# Fitting a minibinder to ribonuclease 3

How do you cover a hydrophobic patch when its rim carries charges of both signs and bare stretches of backbone? Nonpolar side chains suit the middle, but any polar group buried at the edge gives up water and needs a new partner. That is the problem posed by our site on ribonuclease 3 from Actinomycetota.

Here is the target, possibly a single domain of the protein: MSIRDLIDVLPEPLRQRALTHPSVADPYDSNGRLEFLGDSVLNGRVAEMVFHGYPELLEGDLTRIRAHLVRKSFLATVGRGEGLEENIESSVINDSVIADTVEAIIGAAYLIDKDLVCRTIDEIFNPAEVDTDELRDWKTLLQETLQAEGLRPIYRVRAKDGPPHRPHFTSAVSVDGREVGSGEGSSIKESEQAAARAALEILGIRPVARAAVEVHVGA

And here is our starting minibinder, 63 residues long: MELPPEVRRFVEELARRLEAGDEEIALEYRRRMFAAGRPDKSYQNLKERYGISLREFIFGLPR

The two are predicted to dock like this:
């Protein structure tokens, strides 16, 4: 099932409205309100998929995984893969317009056939392919763990090297003057996340299991 | 709050290595303890079973 299957069930004038960006038509004759609905429908269905796919992860991690799955760049990739730019009425066709139109199509089709929409979303989005470790907010987990004990992390950039267009940073994290982790990255933010991850490992604070791809009975 | 000698030694050694600024060595020490089948030495387990605070885990047990 594909986004084109969703287009195919739309009656006129709903189909034309879903494909018409606000840049070229009145708000009530373009897809803004349909995008609003489709955004909520898509996020709700993907949230359910993530909830079941990662039963051991907490809300913060589930939120980041869902946001990654429904990111505008992925929606634009889906739309381009189906050639949707040929059907969109807009003054400019870019990734944002394509992504917004995919959501508008979802919203429009949801008014017609909710089951088709859910099945289509289930086939396009795959939570099991996400590298959850890259999306986890290690700095927040460390801060919350320390805060529960009246402690707080302090980060310091220890080194910067590499060429100006591809810098390399090293950061350390300390608790009351004692360094408990260090890490590297291509930005200060990445190096601090790596430092926080290292600190959690040294402290033996295990991340929740990455993926529950299946639940076993008798195995 | 009675600690098994092996748990006390582990916590004290980790804190000592952190104090010396050997963060990379402390990480390797902890990895070796997990490889020896010691998941019971996670902070969460040690706190639950023995009441060890995160401060004690970082800075060492009181005398």
């Amino acid at each position: 099932m594909s986004i084109r299957d969703l287009i195919d069930v739309l009656p006129e004038p709903l189909r034309q409205r879903a494909l018409t960006h606000p840049s070229v038509a009145d708000p009530y004759d373009s897809n803004g309100r349909l995008e609003f609905l489709g955004d909520s429908v898509l996020n709700g269905r993907v949230a359910e998929m993530v909830f079941h796919g990662y039963p051991e992860l907490l809300e913060g991690d589930l939120t980041r995984i869902r946001a990654h799955l429904v990111r505008k760049s992925f929606l634009a990739t889906v739309g381009r893969g189906e050639g949707l730019e040929e059907n969109i009425e807009s003054s400019v066709i870019n990734d944002s317009v394509i992504a917004d139109t995919v959501e508008a199509i979802i919203g429009a089709a949801y008014l017609i056939d909710k089951d088709l929409v859910c099945r289509t979303i289930d086939e396009i989005f795959n939570p099991a392919e996400v590298d959850t470790d890259e999306l986890r907010d290690w700095k927040t987990l460390l801060q919350e763990t320390l805060q529960a004990e009246g402690l707080r992390p302090i980060y310091r950039v220890r080194a910067k090297d590499g060429p100006p267009h591809r810098p390399h940073f090293t950061s350390a994290v300390s608790v009351d003057g004692r360094e408990v982790g260090s890490g590297e990255g291509s930005s200060i933010k990445e190096s601090e996340q790596a430092a926080a991850r290292a600190a959690l490992e040294i402290l033996g604070i295990r991340p929740v299991a990455r993926a529950a791809v299946e639940v076993h009975v008798g195995a | 709050m009675e600690l098994p000698p092996e748990v006390r030694r582990f916590v004290e050694e980790l804190a000592r290595r952190l104090e010396a600024g050997d963060e990379e060595i402390a990480l390797e020490y902890r990895r070796r303890m997990f490889a020896a089948g010691r998941p019971d030495k996670s902070y969460q387990n040690l706190k639950e079973r023995y009441g060890i605070s995160l401060r004690e885990f970082i800075f060492g047990l009181p005398r």

None of these binders has been made or tested, so every structure and outcome is computed. In each round, we compare a variant with the incumbent, the best design so far.

## Round 1: L18Y

We begin in the binder's first helix, where L18 rests against the target's R178, V180 and I202. With L18Y, the binder is predicted to hold the target more loosely. The variant cannot be placed reliably, but tyrosine may be too bulky or polar here.

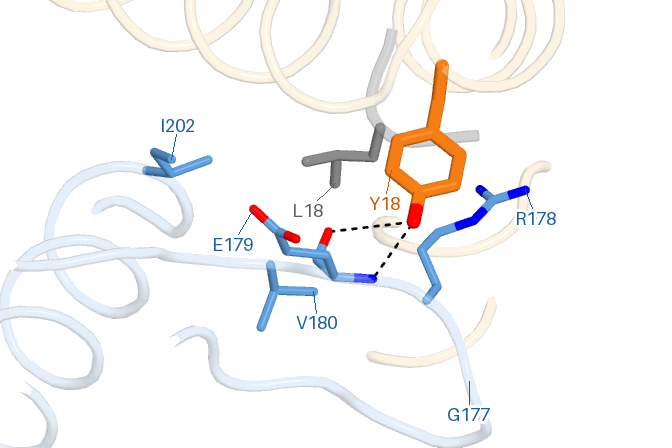
L18Y near target R178, V180 and I202, with the old side chain gray, the new one orange and the target's residues blue. Each close-up shows one of several predicted models, with close polar atoms joined by dashes; the discussion ignores those that don't recur across predictions.

## Round 2: Y43F

Y43, in the binder's third helix, hydrogen-bonds to target E149 and leans on I205. Carrying Y43F, the binder is expected to bind worse than the incumbent. Its pose is uncertain, but since the swap removes only a hydroxyl, the bond to E149 is the likely loss.

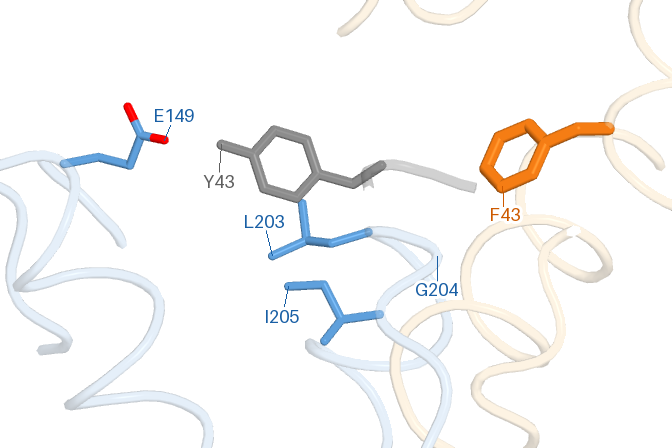
Y43F laid onto the earlier pose, beside target E149 and I205.

## Round 3: Q44S/F59P

The binder's Q44, in helix 3, touches target I205, while its F59, in helix 4, covers target V175, D176 and R178. With Q44S/F59P installed, the prediction is an inferior binder, with no dependable pose. Serine shortens the reach and proline can disrupt a helix, so either swap could be responsible.

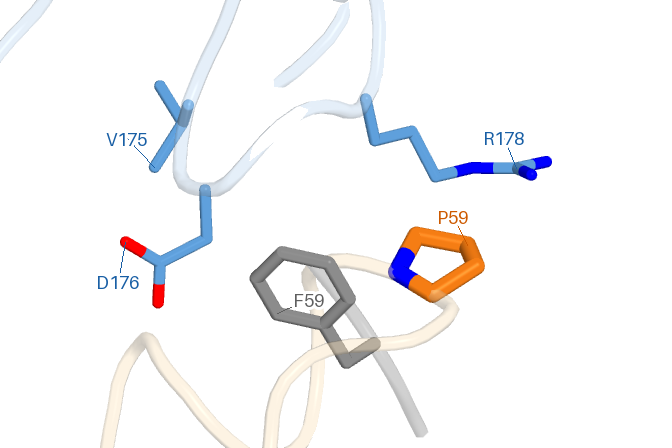
F59P with target V175, D176 and R178.

## Round 4: L54V

L54, in the binder's fourth helix, nestles among target T145, L146, E149, L151 and L203. For L54V, the computed result is looser binding. We have no trustworthy geometry, but valine is shorter and probably fills this hollow less well.

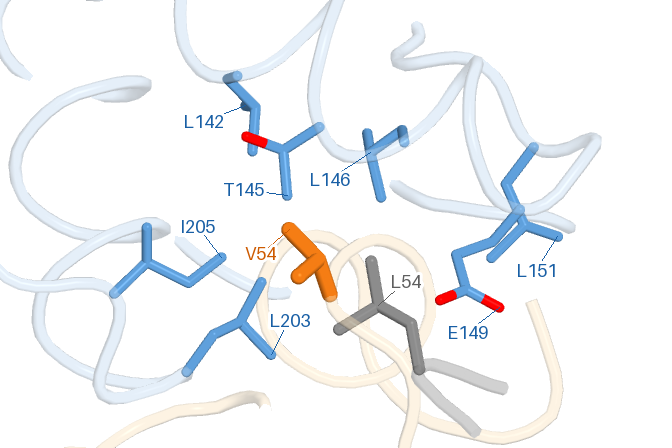
L54V overlaid on the earlier pose, among target T145, L146, E149, L151 and L203.

## Round 5: R31L/F34Y

Now to the binder's second helix, where R31 forms a salt bridge with target E201 and F34 just grazes target R206. Carrying R31L/F34Y, the binder is predicted to bind worse, and its placement is unclear. Leucine cannot keep the salt bridge, a plausible cost, though we cannot separate it from the tyrosine's effect.

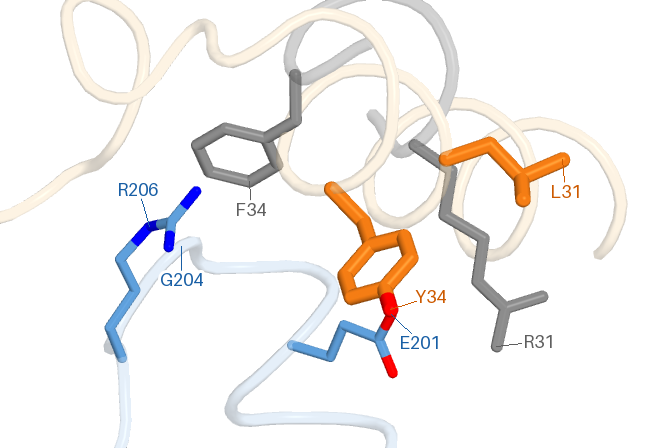
R31L/F34Y laid onto the earlier pose, near target E201 and R206.

## Round 6: S53N

S53 sits in the loop before the binder's fourth helix and only brushes target E149. With S53N installed, we get what is modelled as an inferior binder. No clear pose emerges, and so faint a contact does little to explain the loss.

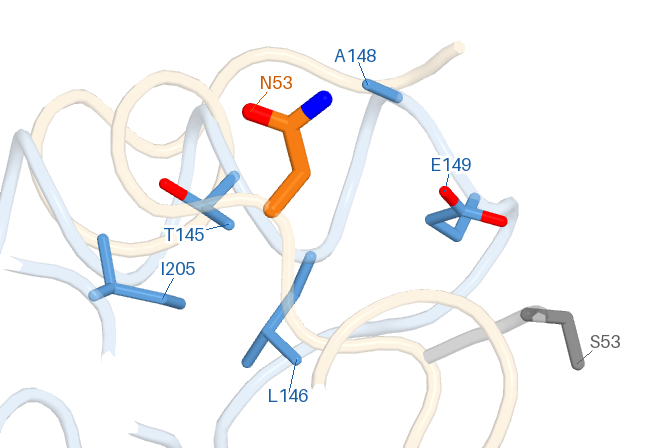
S53N overlaid on the earlier pose, near target T145, A148 and E149.

## Round 7: E19L

Back in helix 1, the binder's E19 lies along target R178 and forms a salt bridge with it. E19L is predicted to loosen the binder's hold. The new contacts are unknown, but an acid presumably makes a better neighbor for this arginine than leucine does.

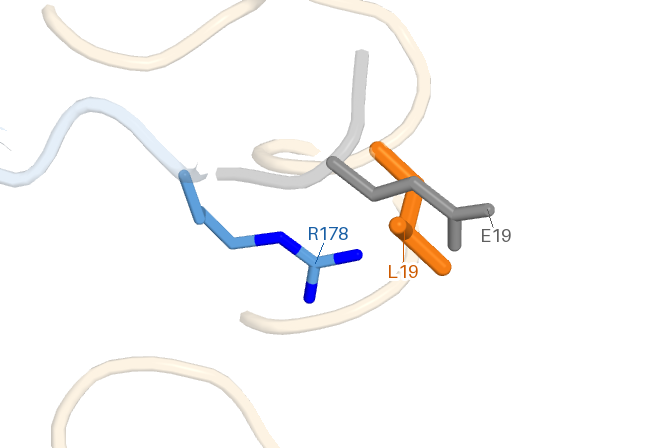
E19L laid onto the earlier pose, beside target R178.

## Round 8: K47Y/I58Q

The binder's K47, in helix 3, pairs with target E149. Its I58, in helix 4, touches target V175, R178 and L203, and hydrogen-bonds to R178 through its backbone. Carrying K47Y/I58Q, the binder is expected to bind worse than the incumbent, which is still our starting design. Without a reliable pose, we can suspect the lost charge pair, the polar amide among hydrophobic neighbors, or both.

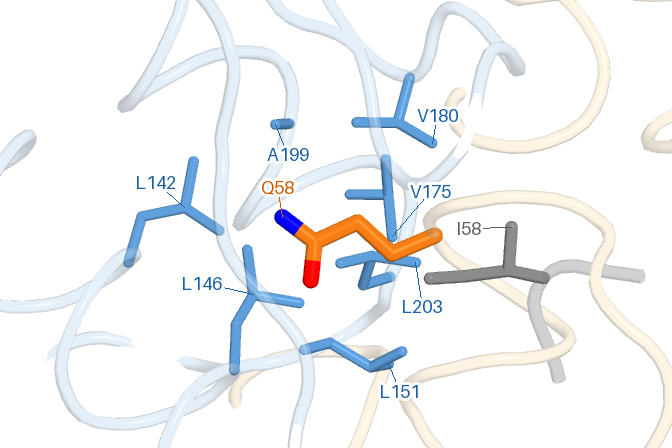
I58Q overlaid on the earlier pose, among target L146, V175, V180 and L203.

## Round 9: E23P

E23, early in the binder's second helix, touches target G181 and I202 and hydrogen-bonds to the backbone and side chain of S182. It also lies near another acid, target E179. With E23P installed, the prediction is a far superior binder, and it becomes the incumbent.

Proline lies against the target strand at E179, V180 and G181. The bonds to S182 are gone, as is the salt bridge from binder E19 to target R178. Why the gain, then? Probably because the swap relieves charge repulsion and sets a compact ring against the strand, at a point in the helix where proline is easily tolerated.

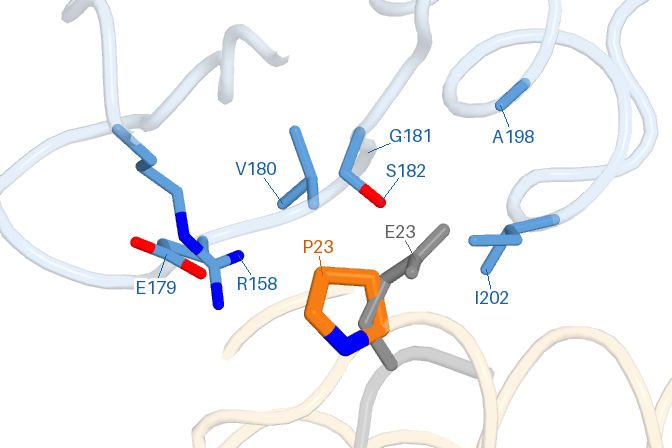
E23P with target E179, V180, G181, S182 and I202.

## Round 10: S53T

We return to the binder's loop residue S53, at the fringe of target E149. With S53T, the binder is predicted to hold the target about as well as the incumbent does, so we keep serine. Threonine makes the same glancing contact, while binder R30 gains a hydrogen bond to the backbone of target E201. Another small hydroxyl side chain seems acceptable here.

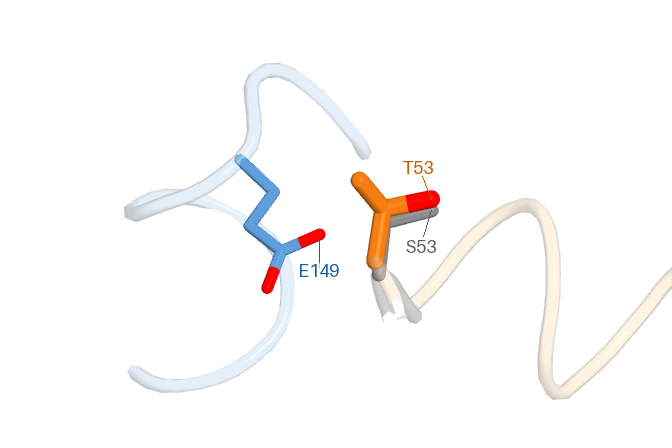
S53T beside target E149.

## Round 11: F57L/I58F

In the binder's fourth helix, F57 touches target L203, and I58 now meets target V175, R178 and V180. Carrying F57L/I58F, the binder is computed to bind better, and both swaps go forward.

L57 still touches L203. F58 keeps the backbone bond to R178 and contacts target L146, V175, V180 and L203, while binder Y43 settles against target E149. The pair may fit the hydrophobic patch better, but this round alone cannot apportion the credit.

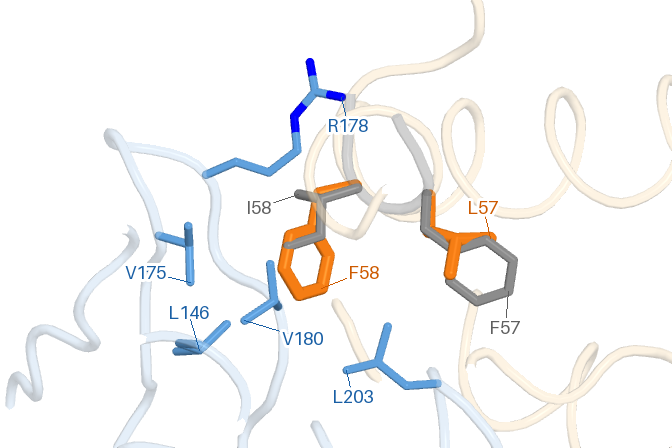
F57L/I58F with target L146, V175, R178, V180 and L203.

## Round 12: S42T

S42, in the loop before the binder's third helix, sits against target G204. With S42T installed, the binder is predicted to be far inferior, and it has no settled pose. Perhaps the added methyl group finds no room where the two backbones approach so closely.

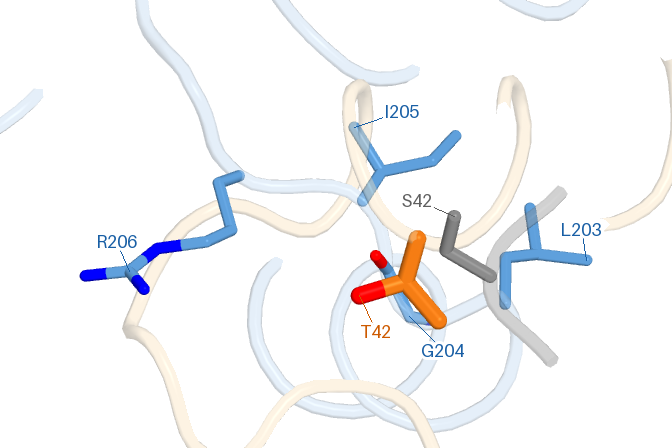
S42T laid onto the earlier pose, beside target L203, G204, I205 and R206.

## Round 13: S53D

The binder's S53 still makes only passing contact with target E149. For S53D, the prediction is far looser binding. The geometry is unresolved, but repulsion from E149 is a reasonable guess. Neutral asparagine also loses ground here while threonine does not, so shape or the hydroxyl probably matters too.

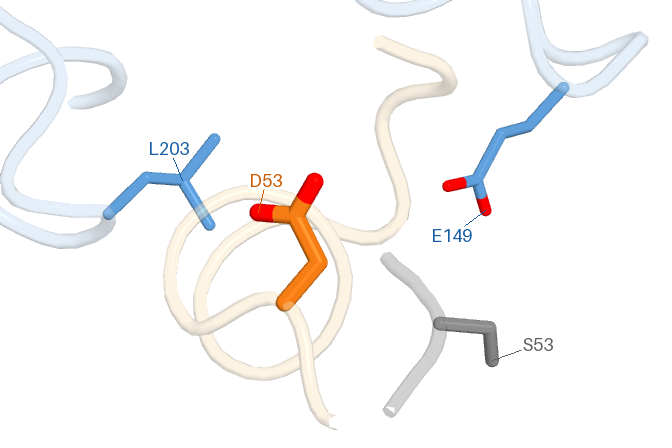
S53D overlaid on the earlier pose, near target E149 and L203.

## Round 14: L18F/R30L

The binder's L18 rests on target R178 and V180. Its R30, in helix 2, touches target I202 and G204 and hydrogen-bonds to the backbone of I202 and L203. Carrying L18F/R30L, the binder is expected to bind far worse, and we cannot place it with confidence. Leucine's side chain cannot donate those bonds, and phenylalanine may crowd position 18, so both swaps are suspects.

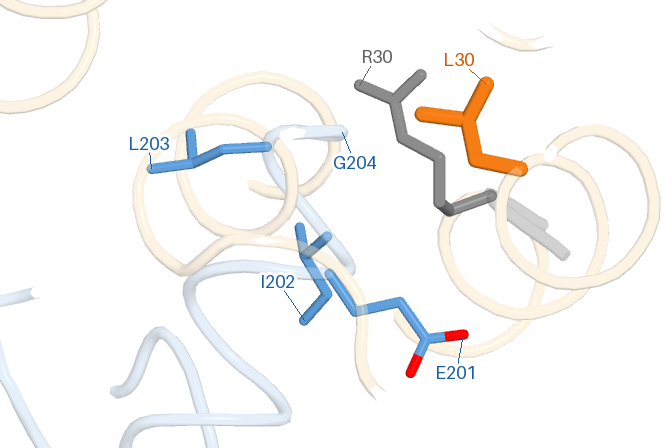
R30L laid onto the earlier pose, near target E201, I202, L203 and G204.

## Round 15: F58I

The binder's F58 contacts target L146, V175, V180 and L203, and this swap restores isoleucine while keeping L57. With F58I installed, the prediction is a superior binder, our new incumbent.

I58 touches target V175, R178, V180 and L203 and retains the backbone bond to R178. Elsewhere, binder L18 regains target I202, binder R30 leans on target E201, and binder Y43 shifts its backbone bond from target L203 to G204. Binder L14 and S42 draw back from target I202 and G204, respectively.

Isoleucine apparently fits better than the ring, which points to F57L as the useful swap in round 11, although L57's contacts do not explain why.

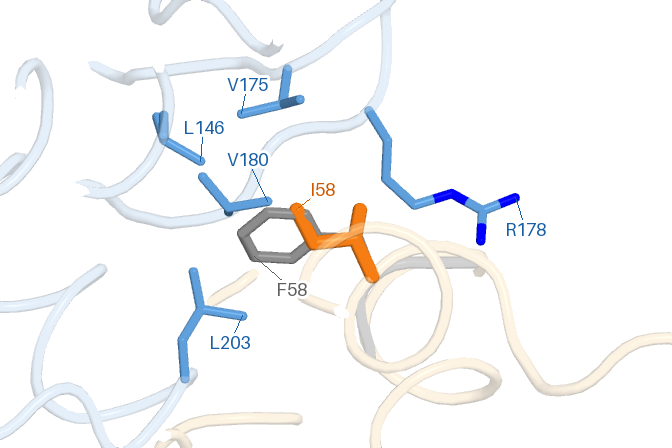
F58I with target L146, V175, R178, V180 and L203.

## Round 16: E56D

E56, in the binder's fourth helix, has no lasting contact with the target. With E56D, modelled binding is about the same, and the incumbent stays. Aspartate makes no consistent contact either and keeps the charge, which probably explains the indifference.

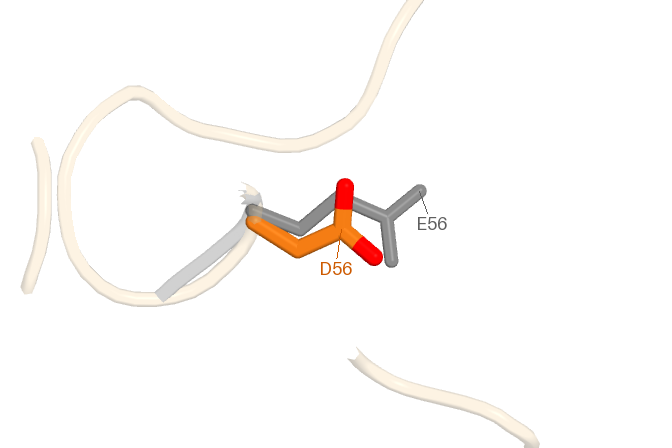
E56D, with no target residue near enough to draw.

## Round 17: R30N

The binder's R30 now lies against target E201 and I202 and hydrogen-bonds to the backbone of E201, I202 and L203. Carrying R30N, the binder is predicted to bind worse than the incumbent. Asparagine keeps only the bond to I202. It seems too short to span the carbonyls at the end of this target helix, where a positive charge is also generally welcome.

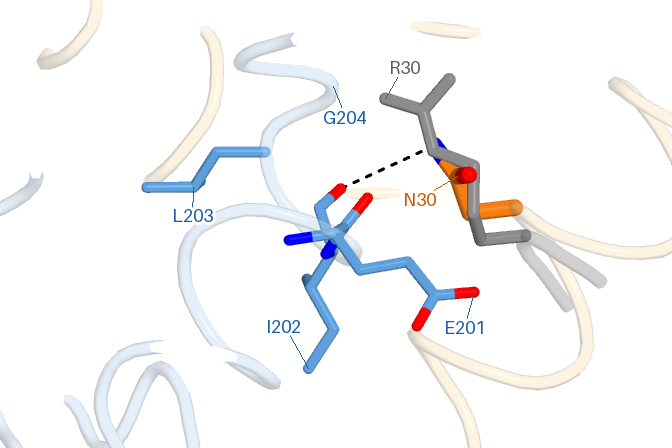
R30N with target E201, I202, L203 and G204.

## Round 18: L14F/R30L

L14, in the binder's first helix, hardly reaches target I202, while R30 grips the target backbone from E201 to L203. With L14F/R30L installed, the computed result is a far inferior binder.

Both new side chains touch I202, but the arginine's hydrogen bonds vanish. Binder L57 and F59 gain contact with target L203 and V175, respectively. Meanwhile binder L18 leaves target I202, binder Y43 leaves target T145, and binder Q44 loses its bond to the backbone of target R206. Given round 17, losing arginine probably contributes, though L14F may share the blame.

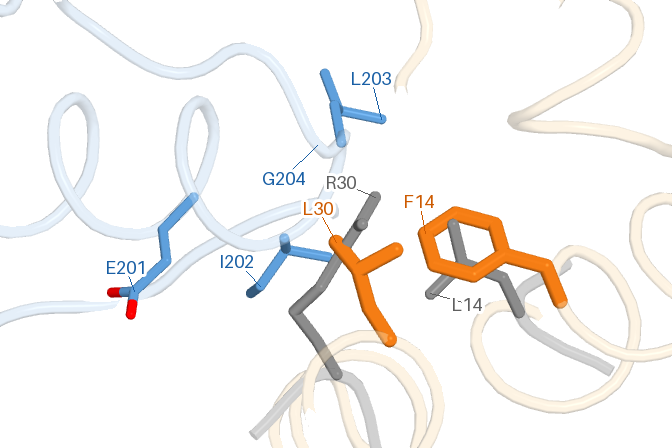
L14F/R30L with target E201, I202, L203 and G204.

## What this target wants

The best design overall comes from round 15. It differs from the start by E23P/F57L and is predicted to bind far better.

Here is its sequence: MELPPEVRRFVEELARRLEAGDPEIALEYRRRMFAAGRPDKSYQNLKERYGISLRELIFGLPR

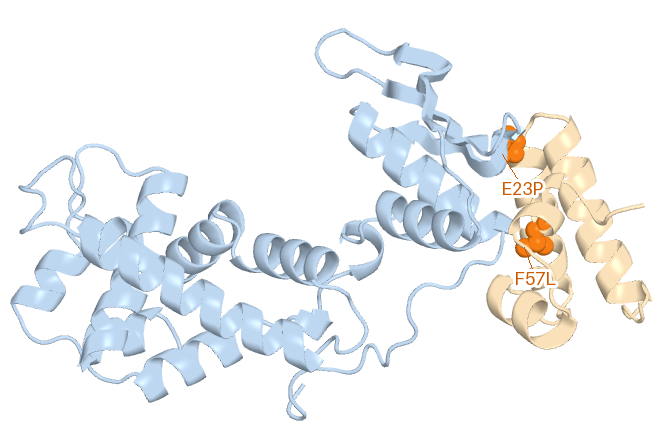
The whole final complex, with the target pale blue, the binder pale orange and the side chains that differ from the start as orange spheres.

So what do the predictions favor? In the middle of the site, they favor well-fitted aliphatic side chains: binder L18 on target V180 and I202, binder L54 on target L146, and binder I58 on target V175, V180 and L203. Leucine is also preferred at binder position 57, though it makes no steady contact in the final model. Beside target E179, proline at binder position 23 does far better than glutamate, even at the price of hydrogen bonds.

Around the rim, they favor keeping polar partners: binder R30 for the target's exposed carbonyls, binder Y43 for target E149, and binder E19 beside target R178. Binder R31, K47 and R55 pair with target E201, E149 and D176, respectively, although no swap isolates their worth.

And they advise against tyrosine at binder position 18, a shorter side chain at 54, a ring at 58, and giving up the arginine at 30. In the binder's loops, the predictions favor serine at 42 and serine or threonine at 53, where an acid beside target E149 is especially costly.